# Shaping a nanobody against a RelE/ParE toxin

Our target is a toxin of the RelE/ParE family, from a type II toxin-antitoxin system in Methanoregula sp.; the sequence may cover just one domain.

Target sequence: MDIVGFKTPELQAICESEREANRKLGAPCAKKLRTRLSEIQAAPFATNLPAGNPHELKRERAGEYSLSLVGLVRLTFVPANSPVPTKDGRIDWSKVNKVTIEYIGNYHDY

Starting nanobody: QVQLVESGGGLVQPGRSLRLSCAASGYTPNFNYKAWYRQAPGKQRELVASIFSSGHTSYADSVKGRFTISRDNGKNTVYLQMNSLKPEDTAVYYCNVGAGEYWGQGTQVTVSS

Co-folded model of the target and the binder:
């Protein structure tokens, strides 16, 4: 999939710099982040992601897709296809191949 | 409970404009993904436009350049500005939040000579 953007400049820095990822997330989580980003880039579609318990979020975070990092820390992304692929009034993640990185953190705390 | 109140529909001549609003009321969360769908008589419901909290938007090919989706996060409201309306835009327009989970009651848009 194509990573076409980041929600914030801080997220972009964390995703594009190993030093910034280590500083913000710690070394184990930063290593996992690099692995997840590589898996995202290699997968044809969101439903082809091989690891990290990939799944769509619900409630106020509906429209985000979640991958595990370390512990309760998650990486999420949103579709960037235009138009967003849909089926039966829902996002069709099997056709999502462009993404924006949305969030890194523990959304269970918020 | 999620409560969505749609407004702005009506009967208009071709080439005119309408602005649809969908206000969330009560203790409704400000959902990340919001969309407008439409359904014409005898047709399947189709996605018209969508918007994320980041401001990223997308449009069906049939409405690109004529329709604009926007949101006001402070008011928990999503809008659809519909310009250069055509008879084929005649449909019931639905607000959707929660990526298919919650729907408004719909508002009728009729474009006729």

The site is mostly loops, with a few strand residues. It includes a charged patch formed by the target's Arg59, Glu60, Glu64 and Glu102, and a less polar stretch from Val78 to Ile91. Numbering runs sequentially along each chain, without an antibody scheme.

Every structure and binding effect we discuss is a prediction; nothing has been measured. Each mutant is built on the running best and compared with it.

## N32P/H56F

We begin with two nanobody residues. Asn32, in CDR1, makes a backbone-to-backbone hydrogen bond with target Glu60 and also bonds to Glu64 and Glu102. His56, in CDR2, has no steady contact. With proline and phenylalanine in their places, the modelled interaction gets much weaker, and no reliable pose emerges. Proline lacks both a backbone NH and a polar side chain, a plausible cause, though the substitutions are tested together.

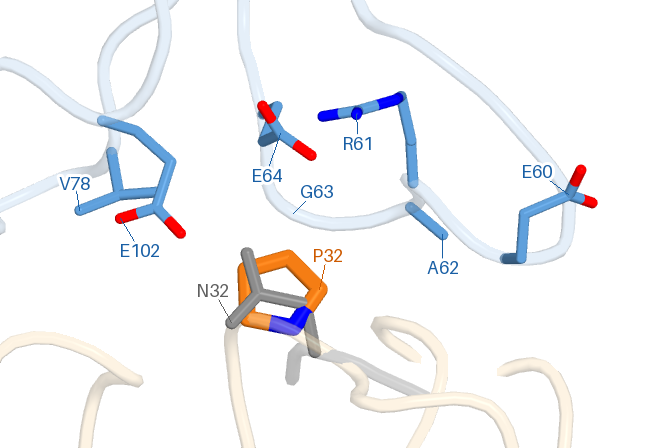
N32P near target Glu60, Glu64 and Glu102, with the old side chain gray, the new one orange and target residues blue. Only one of the repeated predictions is pictured each time, with dashes for its possible hydrogen bonds; the description keeps to bonds found in a majority of the models.

## T28S

Thr28 in CDR1 makes no lasting contact with the target. The serine mutant scores about level with the running best. Serine makes none either, so the missing methyl group probably matters little. We keep threonine.

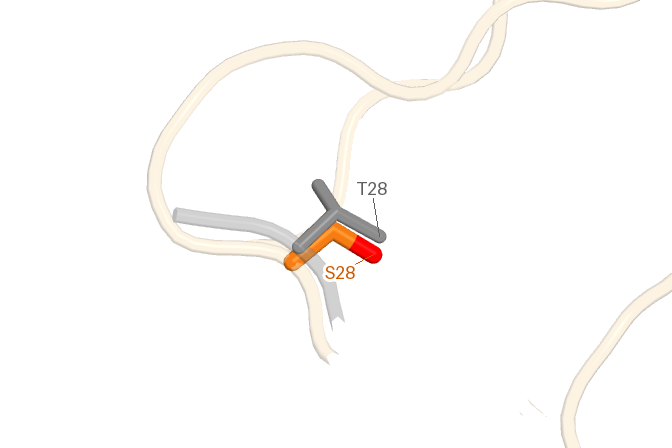
T28S, with no target residue close enough to draw.

## S50T

Ser50 in CDR2 only grazes target Val84. With threonine, the modelled interface improves, and this becomes the running best. Thr50 packs against Val84, probably because it adds a methyl group while keeping the hydroxyl.

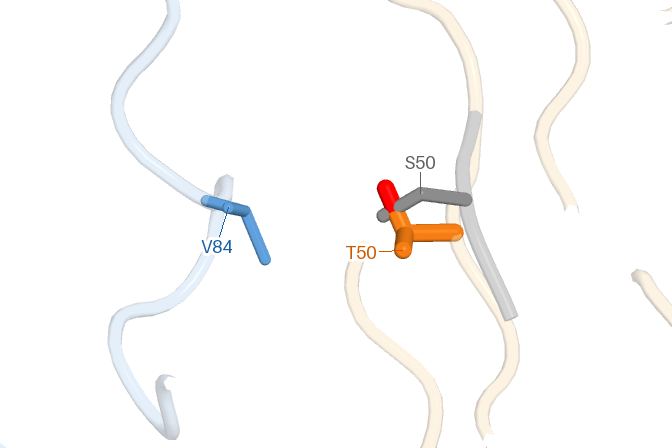
S50T beside target Val84.

## N96S

Asn96, at the base of CDR3, brushes target Gly89. Shorten it to serine, and the mutant scores far below the running best. That light contact disappears, although the nanobody's Pro29 now meets target Glu60 and its Tyr37 bonds to the Gly89 backbone. These contacts do not explain so large a drop.

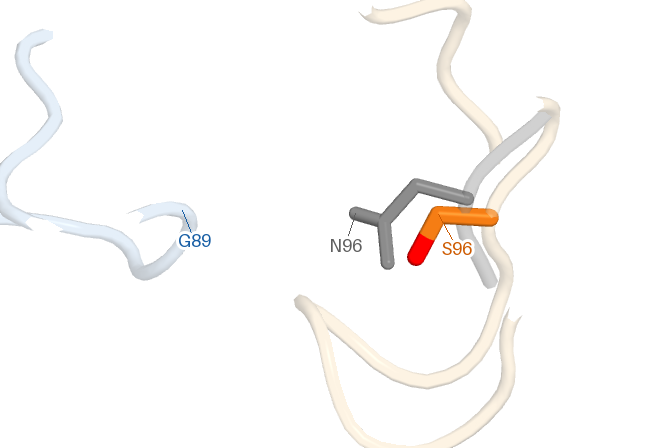
N96S beside target Gly89.

## F31I

Phe31 in CDR1 rests against target Arg59 and Glu60. With isoleucine, the modelled interface deteriorates sharply. Ile31 merely skims those residues and Ala62. The nanobody's Tyr33 and Glu101 gain contacts, while its Ala99 loses target Ala62. A flat ring probably covers these long side chains better than a branched chain can.

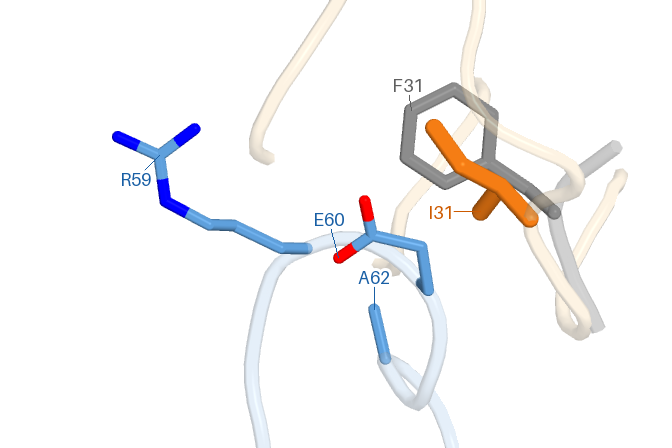
F31I near target Arg59, Glu60 and Ala62.

## Y33I/F52M

Here two aromatics become aliphatic. Tyr33 in CDR1 leans on target Ile91, and Phe52 in CDR2 on Val78, Pro79 and Val84. The mutant is far less likely to bind, by the model, and has no dependable pose. Hydrophobicity alone may not replace the shape of a ring, but we cannot divide the blame.

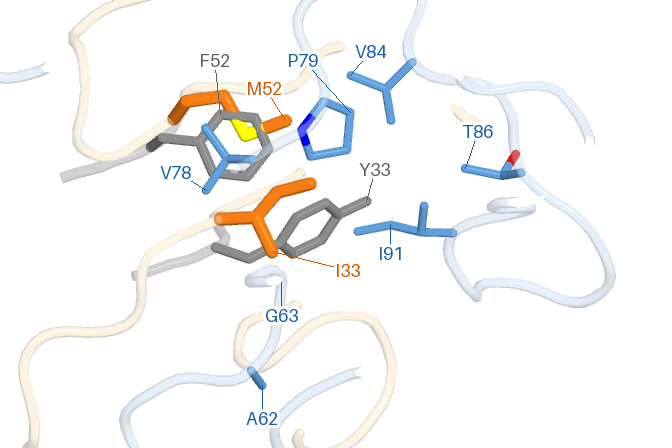
Y33I/F52M near target Val78, Pro79, Val84 and Ile91.

## G98W/A99H

In CDR3, Gly98 lightly touches target Ala62, and Ala99 fits against Ala62 and Ile91. With tryptophan and histidine, the modelled interaction gets far weaker. The model cannot place this mutant with confidence; one or both rings may crowd a tight spot.

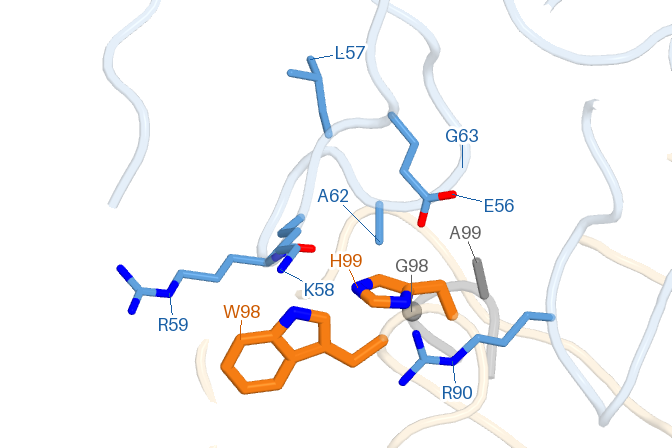
G98W/A99H near target Arg59, Ala62, Gly63 and Arg90.

## S58R

Ser58 in CDR2 lies against target Ser82. Arginine leaves the modelled interaction about as strong as before. Yet Arg58 bonds to the backbone of target Pro79 and packs on Ala80, Ser82 and Val84, while the nanobody's Tyr37 and Leu47 also gain contacts. Immobilizing a long, charged side chain may offset those gains. Serine stays.

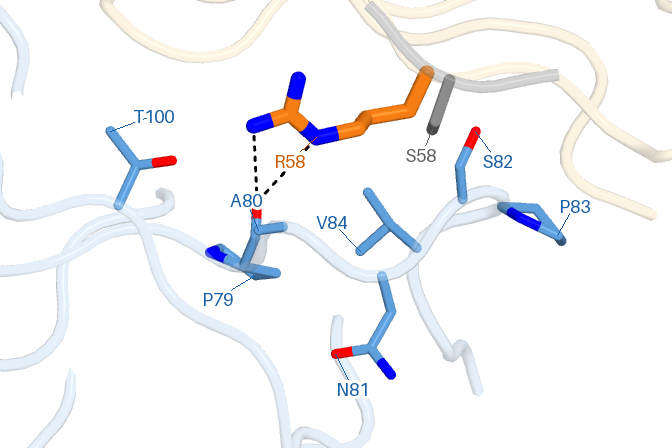
S58R near target Pro79, Ala80, Ser82 and Val84.

## Y59M

The nanobody's Tyr59, in CDR2, just reaches target Ser82 and Pro83. The methionine mutant scores much the same as the running best. Its contacts are equally faint, suggesting a peripheral position, and we leave it aside.

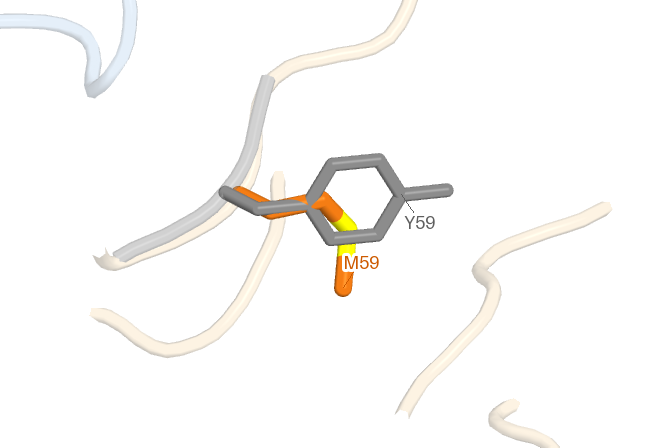
Y59M, with no target residue near enough to show.

## T50V

Thr50 packs on target Val84, and valine swaps its hydroxyl for a methyl. The modelled interface deteriorates greatly. Val50 still meets Val84, and the nanobody's Tyr37 and Leu47 gain contacts. However, its Asn32 loses the bond to target Glu102, Ser58 loses Ser82, and Ala99 loses Ile91. The hydroxyl may help hold the binding surface in shape.

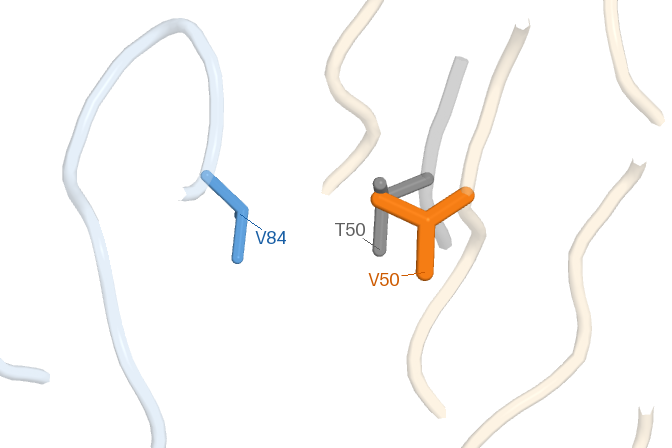
T50V beside target Val84.

## N32H

Now only Asn32 changes, the CDR1 residue bonded to target Glu60, Glu64 and Glu102. With histidine, the mutant scores far below the running best and finds no convincing pose. Histidine can donate hydrogen bonds, but its bulkier ring probably cannot reproduce the geometry of asparagine's amide.

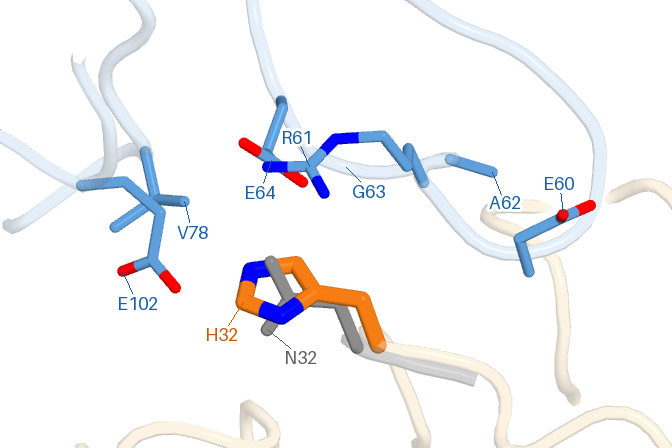
N32H near target Glu60, Glu64 and Glu102.

## K34M/Y59F

Lys34 in CDR1 has no steady target contact, and the nanobody's Tyr59 grazes target Ser82 and Pro83. With methionine and phenylalanine, the modelled interaction gets stronger, and we carry both forward. Neither position changes its contacts. Elsewhere, the nanobody's Pro29 packs on target Glu60, and its Glu101 bonds to the Arg59 backbone. The benefit may be indirect, and neither substitution can claim it alone.

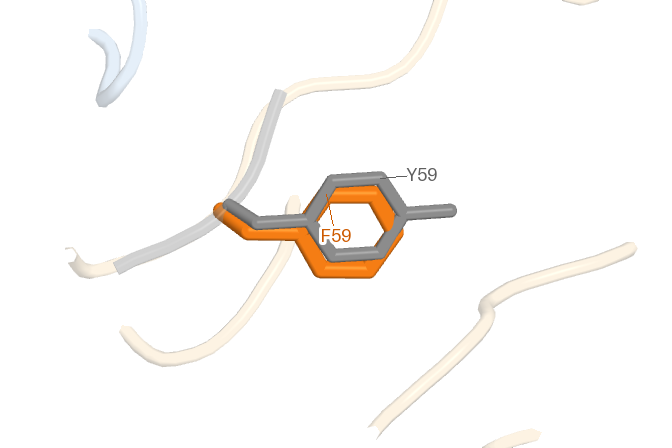
Y59F, with no target residue within drawing range.

## S53E/G100D

Ser53 in CDR2 skims target Lys7 and Glu102; Gly100 in CDR3 skims Gly89 and Arg90. Make both acidic, and the mutant is much less likely to bind, by the model. No trustworthy pose remains. Despite the basic neighbours, Glu53 might repel target Glu102, or Asp100 might strain a turn that suits glycine.

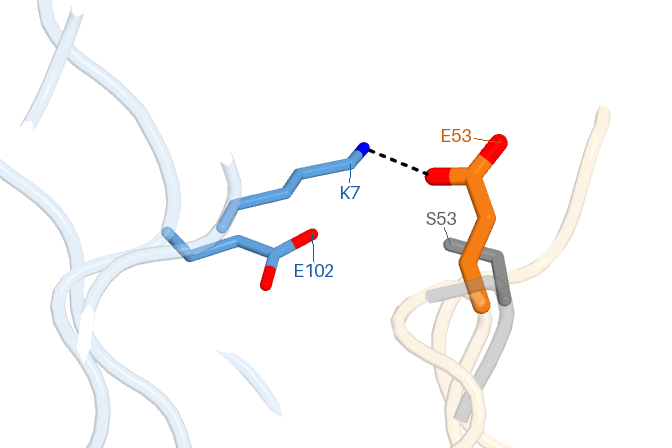
S53E near target Lys7 and Glu102.

## F31I on the S50T/K34M/Y59F background

Phe31 still lies against target Arg59 and Glu60 in the current running best. With isoleucine, the modelled interaction gets weaker, though less drastically than before. Ile31 only brushes Glu60, and the nanobody's Pro29 loses its contact there. Its Tyr27 now packs on Arg59 and Glu60, and Thr28 gains a backbone bond to Glu60, perhaps partly compensating for the ring.

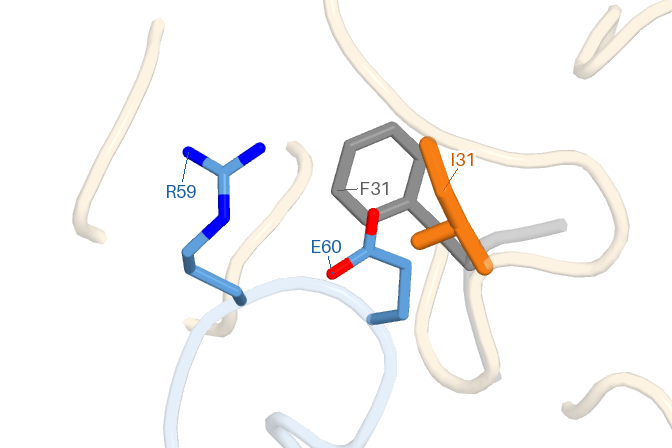
F31I near target Arg59 and Glu60.

## A99Q

Ala99 in CDR3 nestles against target Ala62 and Ile91. The glutamine mutant scores far below the running best, with no credible pose. This single substitution suggests that the spot wants something small and nonpolar, consistent with the earlier mutant carrying histidine here.

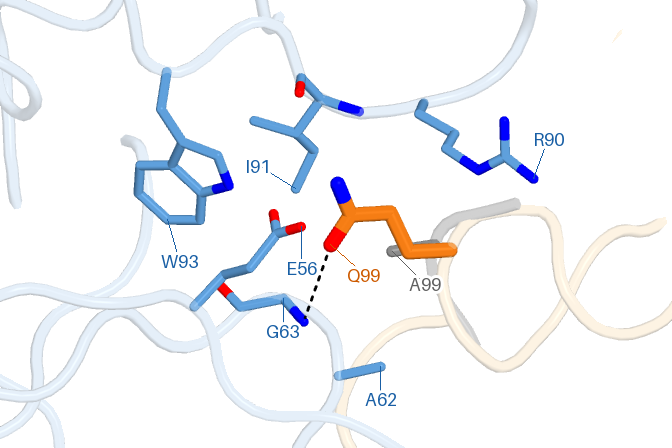
A99Q near target Ala62, Gly63, Ile91 and Trp93.

## H56W

In the running best, His56 of CDR2 makes glancing contact with target Pro79 and Ala80. With tryptophan, the modelled interface improves, giving a new running best. Trp56 packs on target Ala80, Asn81 and Val84, and the nanobody's Phe52 gains contact with Gly63. The larger ring probably covers loop surface that histidine leaves exposed.

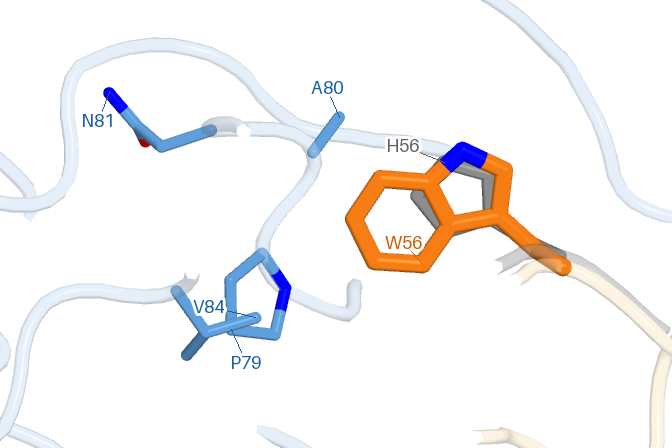
H56W near target Pro79, Ala80, Asn81 and Val84.

## F31L/Y33S

In CDR1, Phe31 covers target Arg59 and Glu60, and Tyr33 rests on Ile91. With leucine and serine, the modelled interaction gets much weaker and the pose is uncertain. Losing both rings probably strips away too much packing, though their shares cannot be separated.

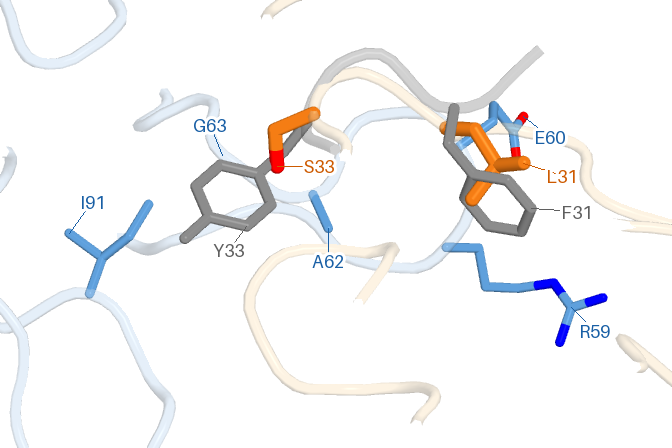
F31L/Y33S laid onto the earlier design's pose, near target Arg59, Glu60 and Ile91.

## Y27D/Y33I

Tyr27 in CDR1 now hydrogen-bonds to target Arg59 and Glu60 and packs on Arg59, while Tyr33 meets Ile91. With aspartate and isoleucine, the mutant is far less likely to bind, by the model, and has no reliable placement. Aspartate may repel Glu60, isoleucine may pack poorly, or both.

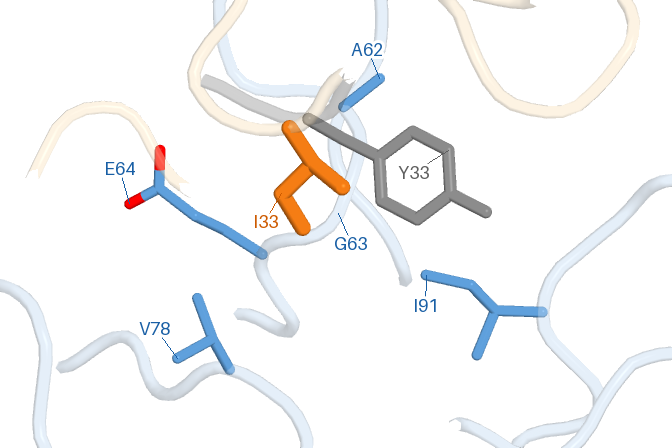
Y33I laid onto the earlier design's pose, near target Ala62, Gly63 and Ile91.

## What this target wants

The overall best design carries K34M/S50T/H56W/Y59F. It scores far above the starting nanobody, with a confidently predicted interface.

Final nanobody: QVQLVESGGGLVQPGRSLRLSCAASGYTPNFNYMAWYRQAPGKQRELVATIFSSGWTSFADSVKGRFTISRDNGKNTVYLQMNSLKPEDTAVYYCNVGAGEYWGQGTQVTVSS

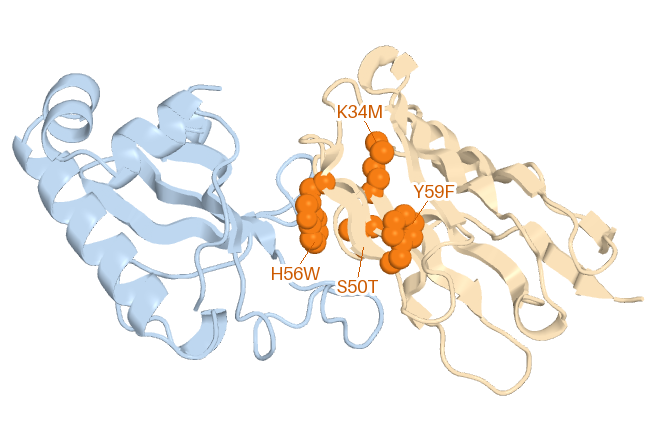
The final complex, with the target pale blue, the nanobody pale orange and side chains that differ from the start as orange spheres.

At the target's charged patch, the predictions favor an aromatic Phe31 over Arg59 and Glu60, and the compact amide of Asn32 bonding to Glu64 and Glu102. Along the loop around target Val84, they favor Thr50, with both its methyl and its hydroxyl, and the broad ring of Trp56. Against target Ala62 and Ile91, they favor a small Ala99.

The nanobody's Tyr27, Tyr33 and Phe52 add aromatic packing and look worth keeping, although they are only changed in pairs. Met34 and Phe59 are likewise supported only together. Nanobody positions 28, 58 and 59 tolerate the single substitutions tried.

The predictions argue against removing the CDR1 rings, replacing Asn32, shortening Asn96, enlarging Ala99, or making positions 53 and 100 both acidic. Extra contacts alone do not guarantee a stronger modelled interaction; this site appears to reward side chains that fit while leaving the existing network intact.